Client: The target is an acyl carrier protein from Streptomycetaceae: MTEHPTTTAGLTPDVEDLLVRELRVKPEALAADATLEEAGLDSLSLVELSVMLSELLDSKVSEDEIHDARTVGGLAVLVENKRRGR

The starting design is an antibody Fv: VH: QVQLVQSGAEVKKPGASVKVSCRASGYTFKGLGISWVRQAPGQGLEWMGWIDEYDNKTDYSQKLQGRVTMTTDTSTNTVYMELRTLQSDDTAVYYCARVIFLRSGGVLRINFLVWGQGTTVTVSS VL: DVVMTQSPLSLPVTLGQPASISCRSSQSLVDSDGKNYLNWFQQGPGQSPRRLIYKASNRLSGVPDRFSGSGSGTDFTLKISRVEAEDVGVYYCMQDLNTRHTFGGGTKVEIK

Backbone model:
Amino acid sequence: MTEHPTTTAGLTPDVEDLLVRELRVKPEALAADATLEEAGLDSLSLVELSVMLSELLDSKVSEDEIHDARTVGGLAVLVENKRRGR
Amino acid sequence: QVQLVQSGAEVKKPGASVKVSCRASGYTFKGLGISWVRQAPGQGLEWMGWIDEYDNKTDYSQKLQGRVTMTTDTSTNTVYMELRTLQSDDTAVYYCARVIFLRSGGVLRINFLVWGQGTTVTVSS
Amino acid sequence: DVVMTQSPLSLPVTLGQPASISCRSSQSLVDSDGKNYLNWFQQGPGQSPRRLIYKASNRLSGVPDRFSGSGSGTDFTLKISRVEAEDVGVYYCMQDLNTRHTFGGGTKVEIK
Repeated sequence: MTEHPTTTAGLTPDVEDLLVRELRVKPEALAADATLEEAGLDSLSLVELSVMLSELLDSKVSEDEIHDARTVGGLAVLVENKRRGR
Repeated sequence: QVQLVQSGAEVKKPGASVKVSCRASGYTFKGLGISWVRQAPGQGLEWMGWIDEYDNKTDYSQKLQGRVTMTTDTSTNTVYMELRTLQSDDTAVYYCARVIFLRSGGVLRINFLVWGQGTTVTVSS
Repeated sequence: DVVMTQSPLSLPVTLGQPASISCRSSQSLVDSDGKNYLNWFQQGPGQSPRRLIYKASNRLSGVPDRFSGSGSGTDFTLKISRVEAEDVGVYYCMQDLNTRHTFGGGTKVEIK
């Protein structure tokens, strides 16, 4: 597994497409250390992201959990944990 | 926290057209799909079609194909549904609702995430 | 299009008693991922519909745990374990196996 600091932060293609296509996040903003706010996700985007991720993962993903992830890399970890904890 | 606001009630004569608007309120409309569903008085829900703002792709129910057109105006975060050649059995409450489909790596169907308040359209002679 | 059939059309229930609503589809709602693409909606009097259940059995956030969905393939059930006054309304099943969504005819739940 190769990680690049200015590229995909461990997001799977389906989650990355959700952020870019549905929430209008620019692909260049998906660095692992970028905060969710720096990536362009405001509080209303986190509401939508919570619902989208919950349905994608068949597991509850709360707004608080997303907020507590803080960064794009943290979000990737949250997603992976949800996939495994099922 | 209401996210989709629809235009007001309309009264039309048979043969006329109606254009109902659905505006995302309180934040930037994210370029996602909008589905339209109607409900005749005392009847169930009937899917009319959807539009995906991302590429302006549409799909309409077979029953309404040829009479319905859905369009977007991204500058105002608004989706429109126009129904032509109205008849009395088109009298209904018309709802817009946000729907989401992922296309990369798989199929995810998130539908009817948020509903508008409904728009009553009455067709009478 | 996929035809969705609900029964019963009307379901009078005593407060605190269970309710069960059936939905059948004209074709299997199982996709290649093995999941059942069946949703349940609730519409209270004078209100917009709201989604209760997705993928046959998953409750949305804020939906009380007295609501449960079950079934697979073509035969699905929504159960309310103990009906409360706020549960009055019409319940619809809907398939999203494809993007041409179709609804069942509805089941009106009433308190008798």

How does it sit?

Consultant: Every structure and outcome here is computed, and none is measured. H: and L: mark the heavy and light chains, unprefixed residues are the target's, and numbering is sequential along each chain.

The Fv covers a largely helical, acidic surface. In CDR-H3, H:Ile100, H:Leu102 and H:Leu113 rest against Met52, Leu18 and Val51, respectively. H:Asp52 and H:Asp55 pair with Arg21, while L:Arg51, L:Lys35 and L:Lys55 meet the acids Glu55 and Asp58.

Client: What about H:Y27F, in CDR-H1?

Consultant: H:Tyr27 lies against Leu44 and hydrogen-bonds to Glu48. The variant underperforms the start in silico, and its placement is uncertain. Phenylalanine lacks the hydroxyl, so losing the bond to Glu48 is a plausible cause.

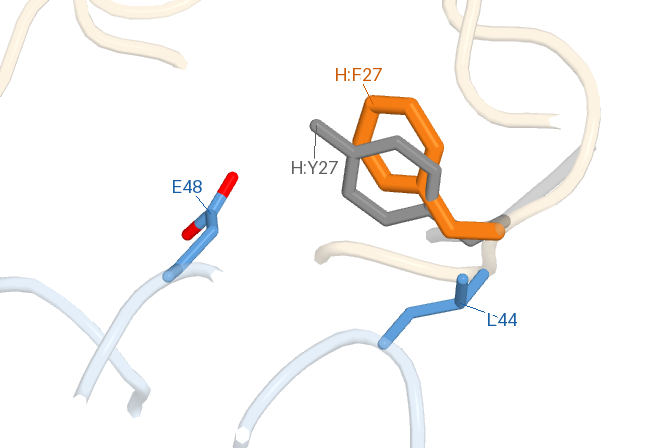
H:Y27F beside Leu44 and Glu48, with the old side chain gray, the new one orange and target residues blue. Throughout, dashed lines are the polar contacts of just the one model drawn; the text follows the consensus of the predictions, so the two can differ.

Client: And L:N58D, in CDR-L2?

Consultant: L:Asn58 makes no consistent contact. The change is predicted to be damaging, and no reliable pose emerges. Lost contacts cannot explain that, though the added acid might repel the target's Asp58.

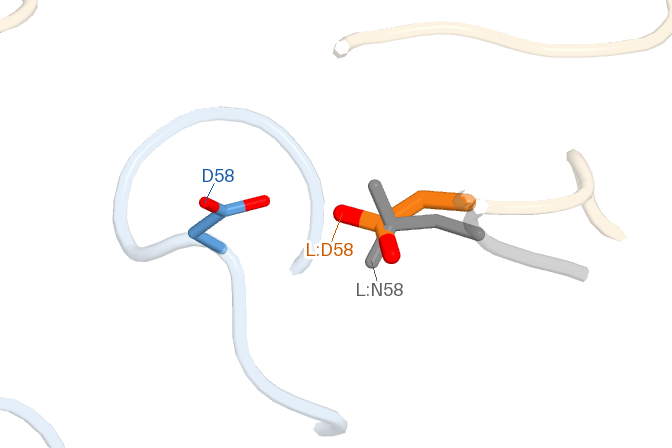
L:N58D with the target's Asp58.

Client: What does H:E53T do in CDR-H2?

Consultant: H:Glu53 only grazes Arg24. Threonine underperforms in silico, leaving the binding mode unresolved. A negative charge near that arginine may help even without close contact.

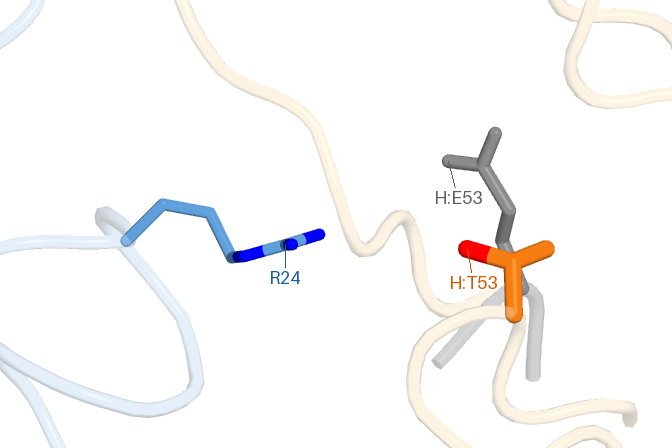
H:E53T with Arg24.

Client: Suppose H:G31S and H:E53D come together.

Consultant: Both original residues just brush Arg24. This pair outperforms the start in silico and becomes the best design so far. H:Ser31 nestles against Glu22, hydrogen-bonding to its side chain and backbone. H:Asp53 forms a salt bridge with Arg24, which H:Tyr54 now also leans on. The added hydroxyl and the shorter acid both look useful, but their shares cannot be separated.

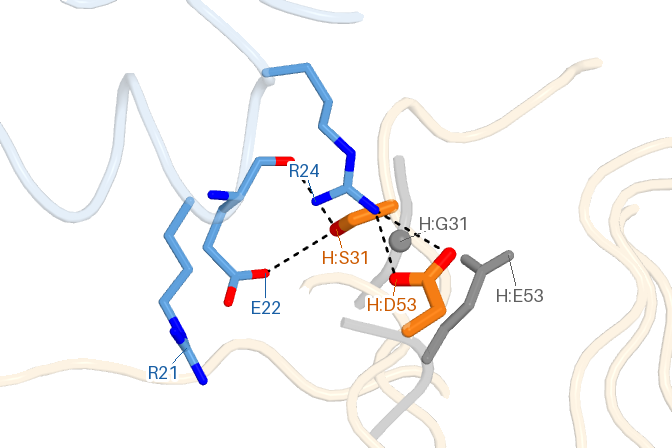
H:G31S and H:E53D with Arg21, Glu22 and Arg24.

Client: Building on that, how about H:D55K with L:K55N?

Consultant: H:Asp55 makes a salt bridge with Arg21, and L:Lys55 makes one with Asp58. The combination is predicted to be severely damaging, with no trustworthy pose. One change puts like charges together and the other removes a complementary charge, so either could be responsible.

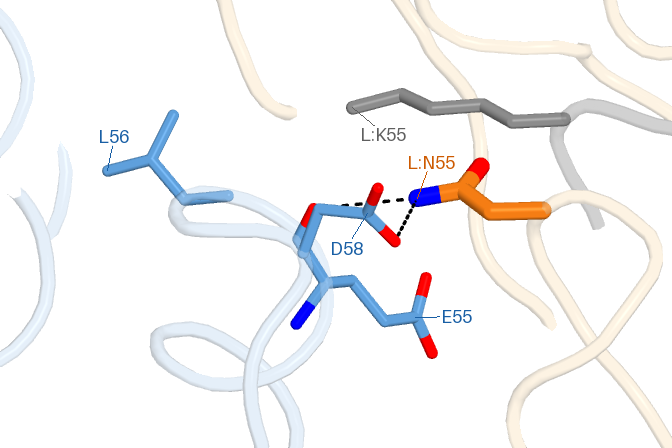
L:K55N with Glu55, Leu56 and Asp58.

Client: What happens with H:K30G?

Consultant: H:Lys30 of CDR-H1 rests on Leu23, bonds through its backbone to Arg24, and hydrogen-bonds to the backbone of Gly40. Glycine underperforms the best design so far by a wide margin in silico. Its pose is uncertain, but it has no side chain to cover Leu23 and may loosen the loop.

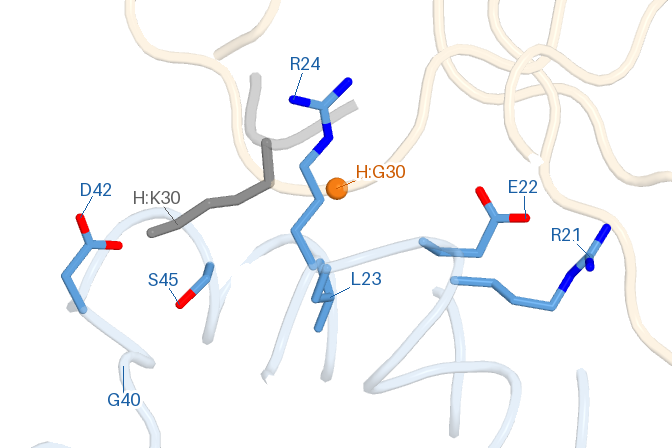
H:K30G with nearby residues including Leu23, Arg24 and Gly40.

Client: And H:K30D alongside H:D53Y?

Consultant: These replace that same lysine and the aspartate paired with Arg24. Heavy damage is predicted, and the complex has no dependable arrangement. Reversing the lysine's charge near an acidic surface could hurt, as could losing the salt bridge.

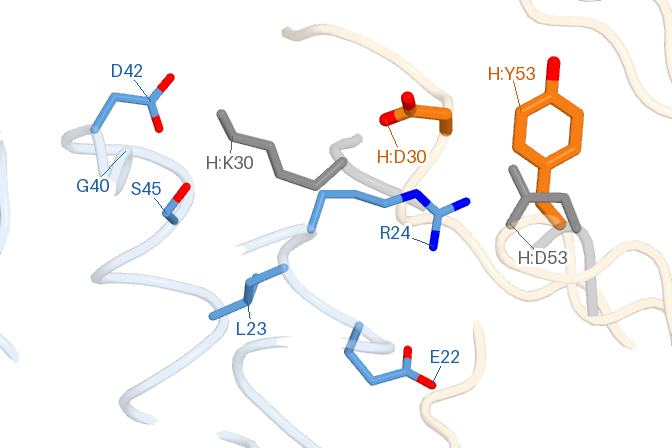
H:K30D and H:D53Y laid onto the earlier design's pose, with Leu23, Arg24 and Asp42 among the residues drawn.

Client: How does H:Y54I fare?

Consultant: H:Tyr54 in CDR-H2 lies against both Arg21 and Arg24. In silico, the variant underperforms. Isoleucine keeps only the Arg21 contact, suggesting that a broad aromatic ring spans these arginines better than a branched side chain.

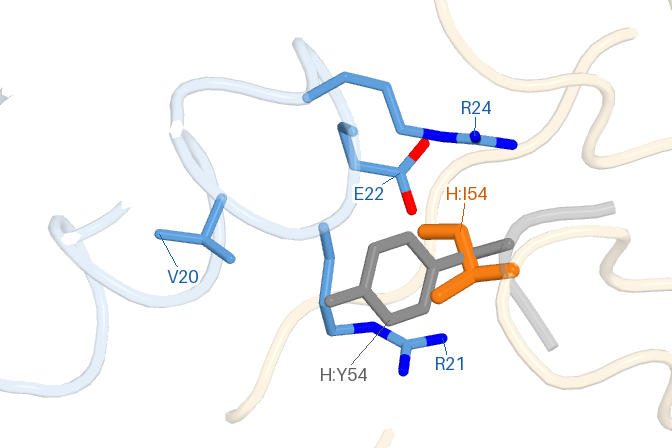
H:Y54I with Val20, Arg21, Glu22 and Arg24.

Client: What about H:I100V?

Consultant: H:Ile100 sits against Glu22 and Met52. Valine is predicted to be tolerated, performing about the same, and is not carried forward. It keeps both contacts, and H:Ser104 gains a hydrogen bond to Asp14. A slightly smaller hydrophobic group seems sufficient.

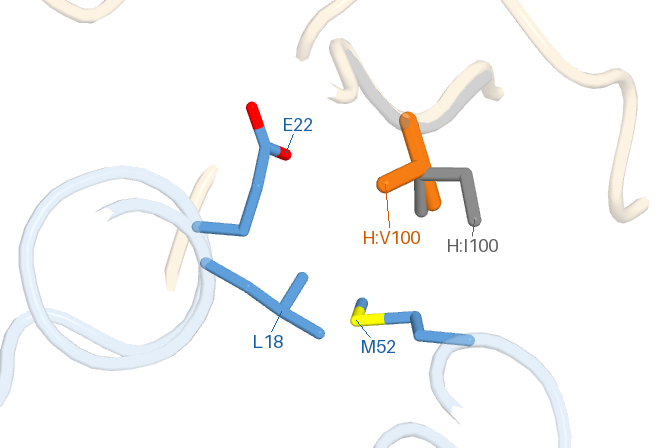
H:I100V with Leu18, Glu22 and Met52.

Client: And H:K30N?

Consultant: This swaps the lysine touching Leu23, Arg24 and Gly40 for a short amide. It underperforms badly in silico and yields no convincing pose. Glycine, aspartate and asparagine all lack lysine's length and positive charge, so either property, or both, may matter.

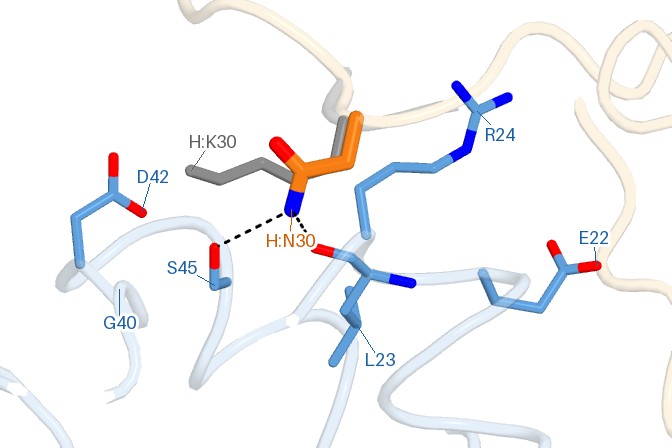
H:K30N with nearby residues including Leu23, Arg24 and Gly40.

Client: What comes of H:T28S, in CDR-H1?

Consultant: H:Thr28 makes only glancing contact with Leu44. Serine is predicted to be advantageous, and this variant is now the best design so far. Its contact is just as faint, so the interface does not explain the gain.

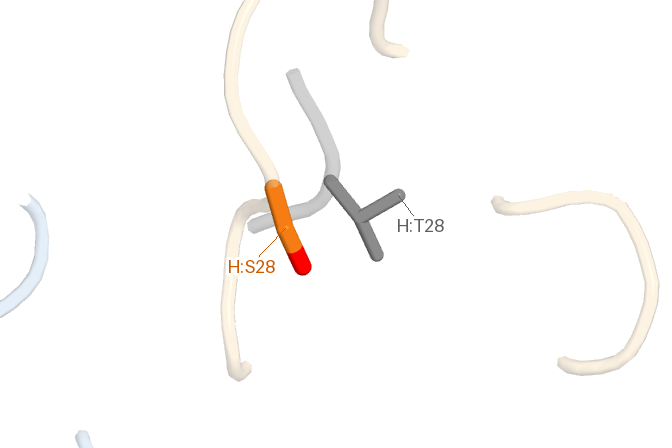
H:T28S, with no target residue close enough to be drawn.

Client: And H:G33N, in the same loop?

Consultant: H:Gly33 has no stable partner on the target. The variant outperforms the best design so far in silico and replaces it. H:Asn33 hydrogen-bonds to Glu22. H:Ser31 rearranges, now bonding backbone to backbone with Glu22 and also reaching Arg24 and the backbone of Arg21. H:Asp52 no longer crowds the like-charged Glu22, although H:Asn111 loses its packing against Glu55. The gain probably reflects a better polar network around Glu22.

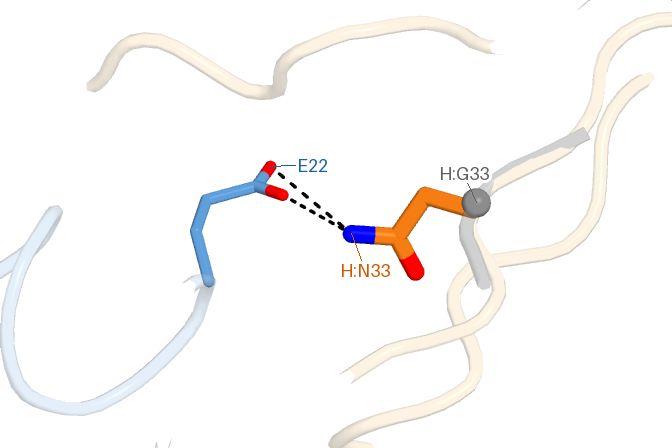
H:G33N with Glu22.

Client: How does H:R103W do in CDR-H3?

Consultant: H:Arg103 lies along Asp17 and Arg21, forming a salt bridge with the former despite sharing the latter's charge. The prediction is that tryptophan is damaging. It merely skims Asp14, Asp17 and Arg21, and H:Leu102 loses contact with Glu55 and Leu56. New contacts elsewhere, including H:Arg98 with Glu48, apparently do not compensate for the lost bridge and packing.

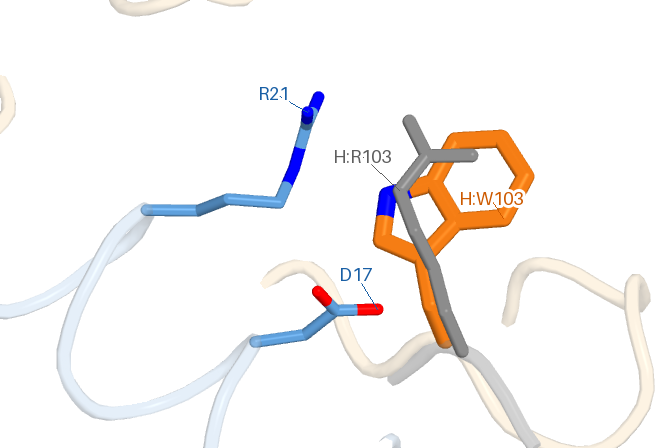
H:R103W with Asp17 and Arg21.

Client: And H:R98H, at the base of that loop?

Consultant: H:Arg98, paired with Glu48 at the start, now forms a salt bridge with Glu22. Histidine underperforms in silico. It holds no lasting contact, and H:Ile100 comes away from Glu22. Shorter and mostly neutral, histidine probably cannot serve either glutamate.

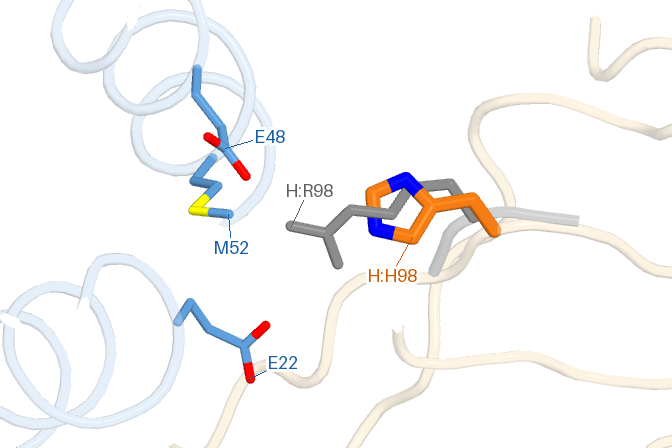
H:R98H with Glu22, Glu48 and Met52.

Client: What about H:I100D with L:L60M?

Consultant: H:Ile100 now touches Glu22, Met52 and Glu55, while L:Leu60 in CDR-L2 hardly reaches Glu55. Together the changes are predicted to be highly damaging. H:Asp100 still touches Met52 but sits close to Glu22 and Glu48, L:Met60 has no regular contact, and H:Ser31 loses hydrogen bonds. Repulsion among the acids is the likeliest cause, though neither change is tested alone.

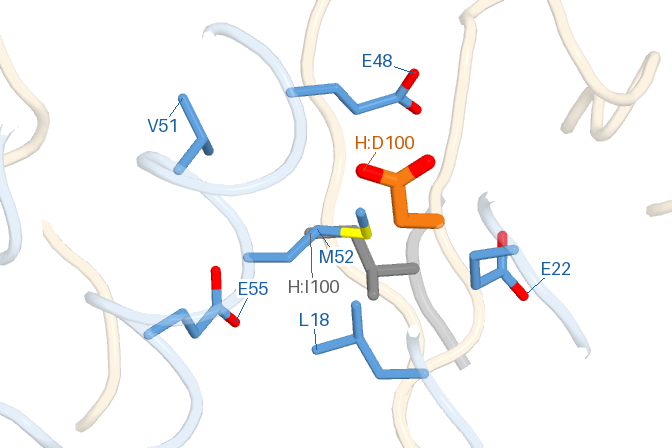
H:I100D with Leu18, Glu22, Glu48, Val51, Met52 and Glu55.

Client: And H:N111R with L:L60I?

Consultant: H:Asn111 in CDR-H3 hydrogen-bonds to Glu55, which L:Leu60 grazes. The pair is predicted to be tolerated, with no clear gain, and is not kept. H:Arg111 forms salt bridges with Glu55 and Asp58 and bonds to the Glu55 backbone, while L:Ile60 stays peripheral. Those acids already have light-chain partners, so another positive charge may add little.

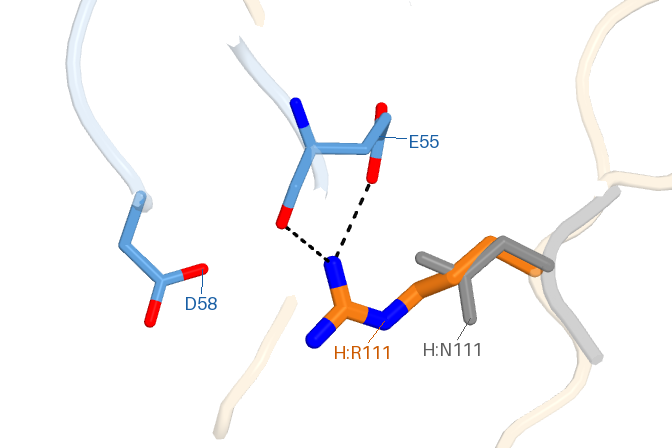
H:N111R with Glu55 and Asp58.

Client: Which design is best overall?

Consultant: The one carrying H:T28S, H:G31S, H:G33N and H:E53D. It far outperforms the start in silico, and its interface is predicted with confidence.

Its sequence is: VH: QVQLVQSGAEVKKPGASVKVSCRASGYSFKSLNISWVRQAPGQGLEWMGWIDDYDNKTDYSQKLQGRVTMTTDTSTNTVYMELRTLQSDDTAVYYCARVIFLRSGGVLRINFLVWGQGTTVTVSS VL: DVVMTQSPLSLPVTLGQPASISCRSSQSLVDSDGKNYLNWFQQGPGQSPRRLIYKASNRLSGVPDRFSGSGSGTDFTLKISRVEAEDVGVYYCMQDLNTRHTFGGGTKVEIK

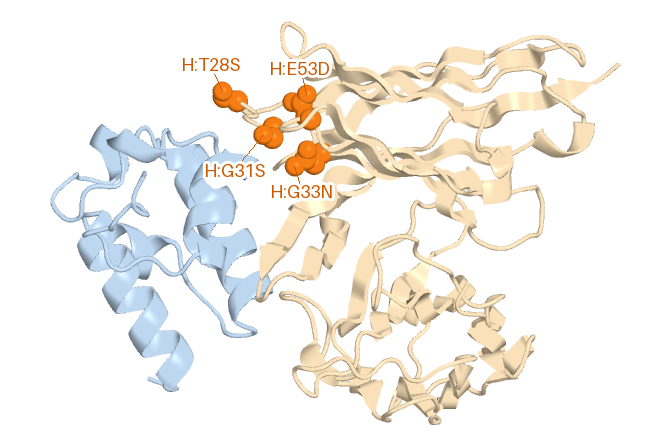
The final complex, with the target pale blue, the binder pale orange and side chains that differ from the start as orange spheres.

Client: So what does this target want from a binder?

Consultant: The predictions favor a close polar fit to the stretch from Arg21 to Arg24. Glu22 takes hydrogen bonds from H:Ser31 and H:Asn33 and a salt bridge from H:Arg98. Its neighboring arginines suit acids at H:52, H:53 and H:55 and an aromatic ring at H:54. Lysine is preferred at H:30, against Leu23.

Beyond that stretch, the models place hydrophobic side chains at H:100, H:102 and H:113, over Met52, Leu18 and Val51, with isoleucine or valine serving at H:100. Positive charges at H:103, L:51, L:35 and L:55 meet Asp17, Glu55 and Asp58. Tyrosine is favored over phenylalanine at H:27, and serine over threonine at H:28.

The predictions argue against shortening H:Lys30, removing established salt bridges, or adding acids near the target's own, as at H:100 or L:58. Extra salt bridges to acids that already have partners bring no evident predicted benefit.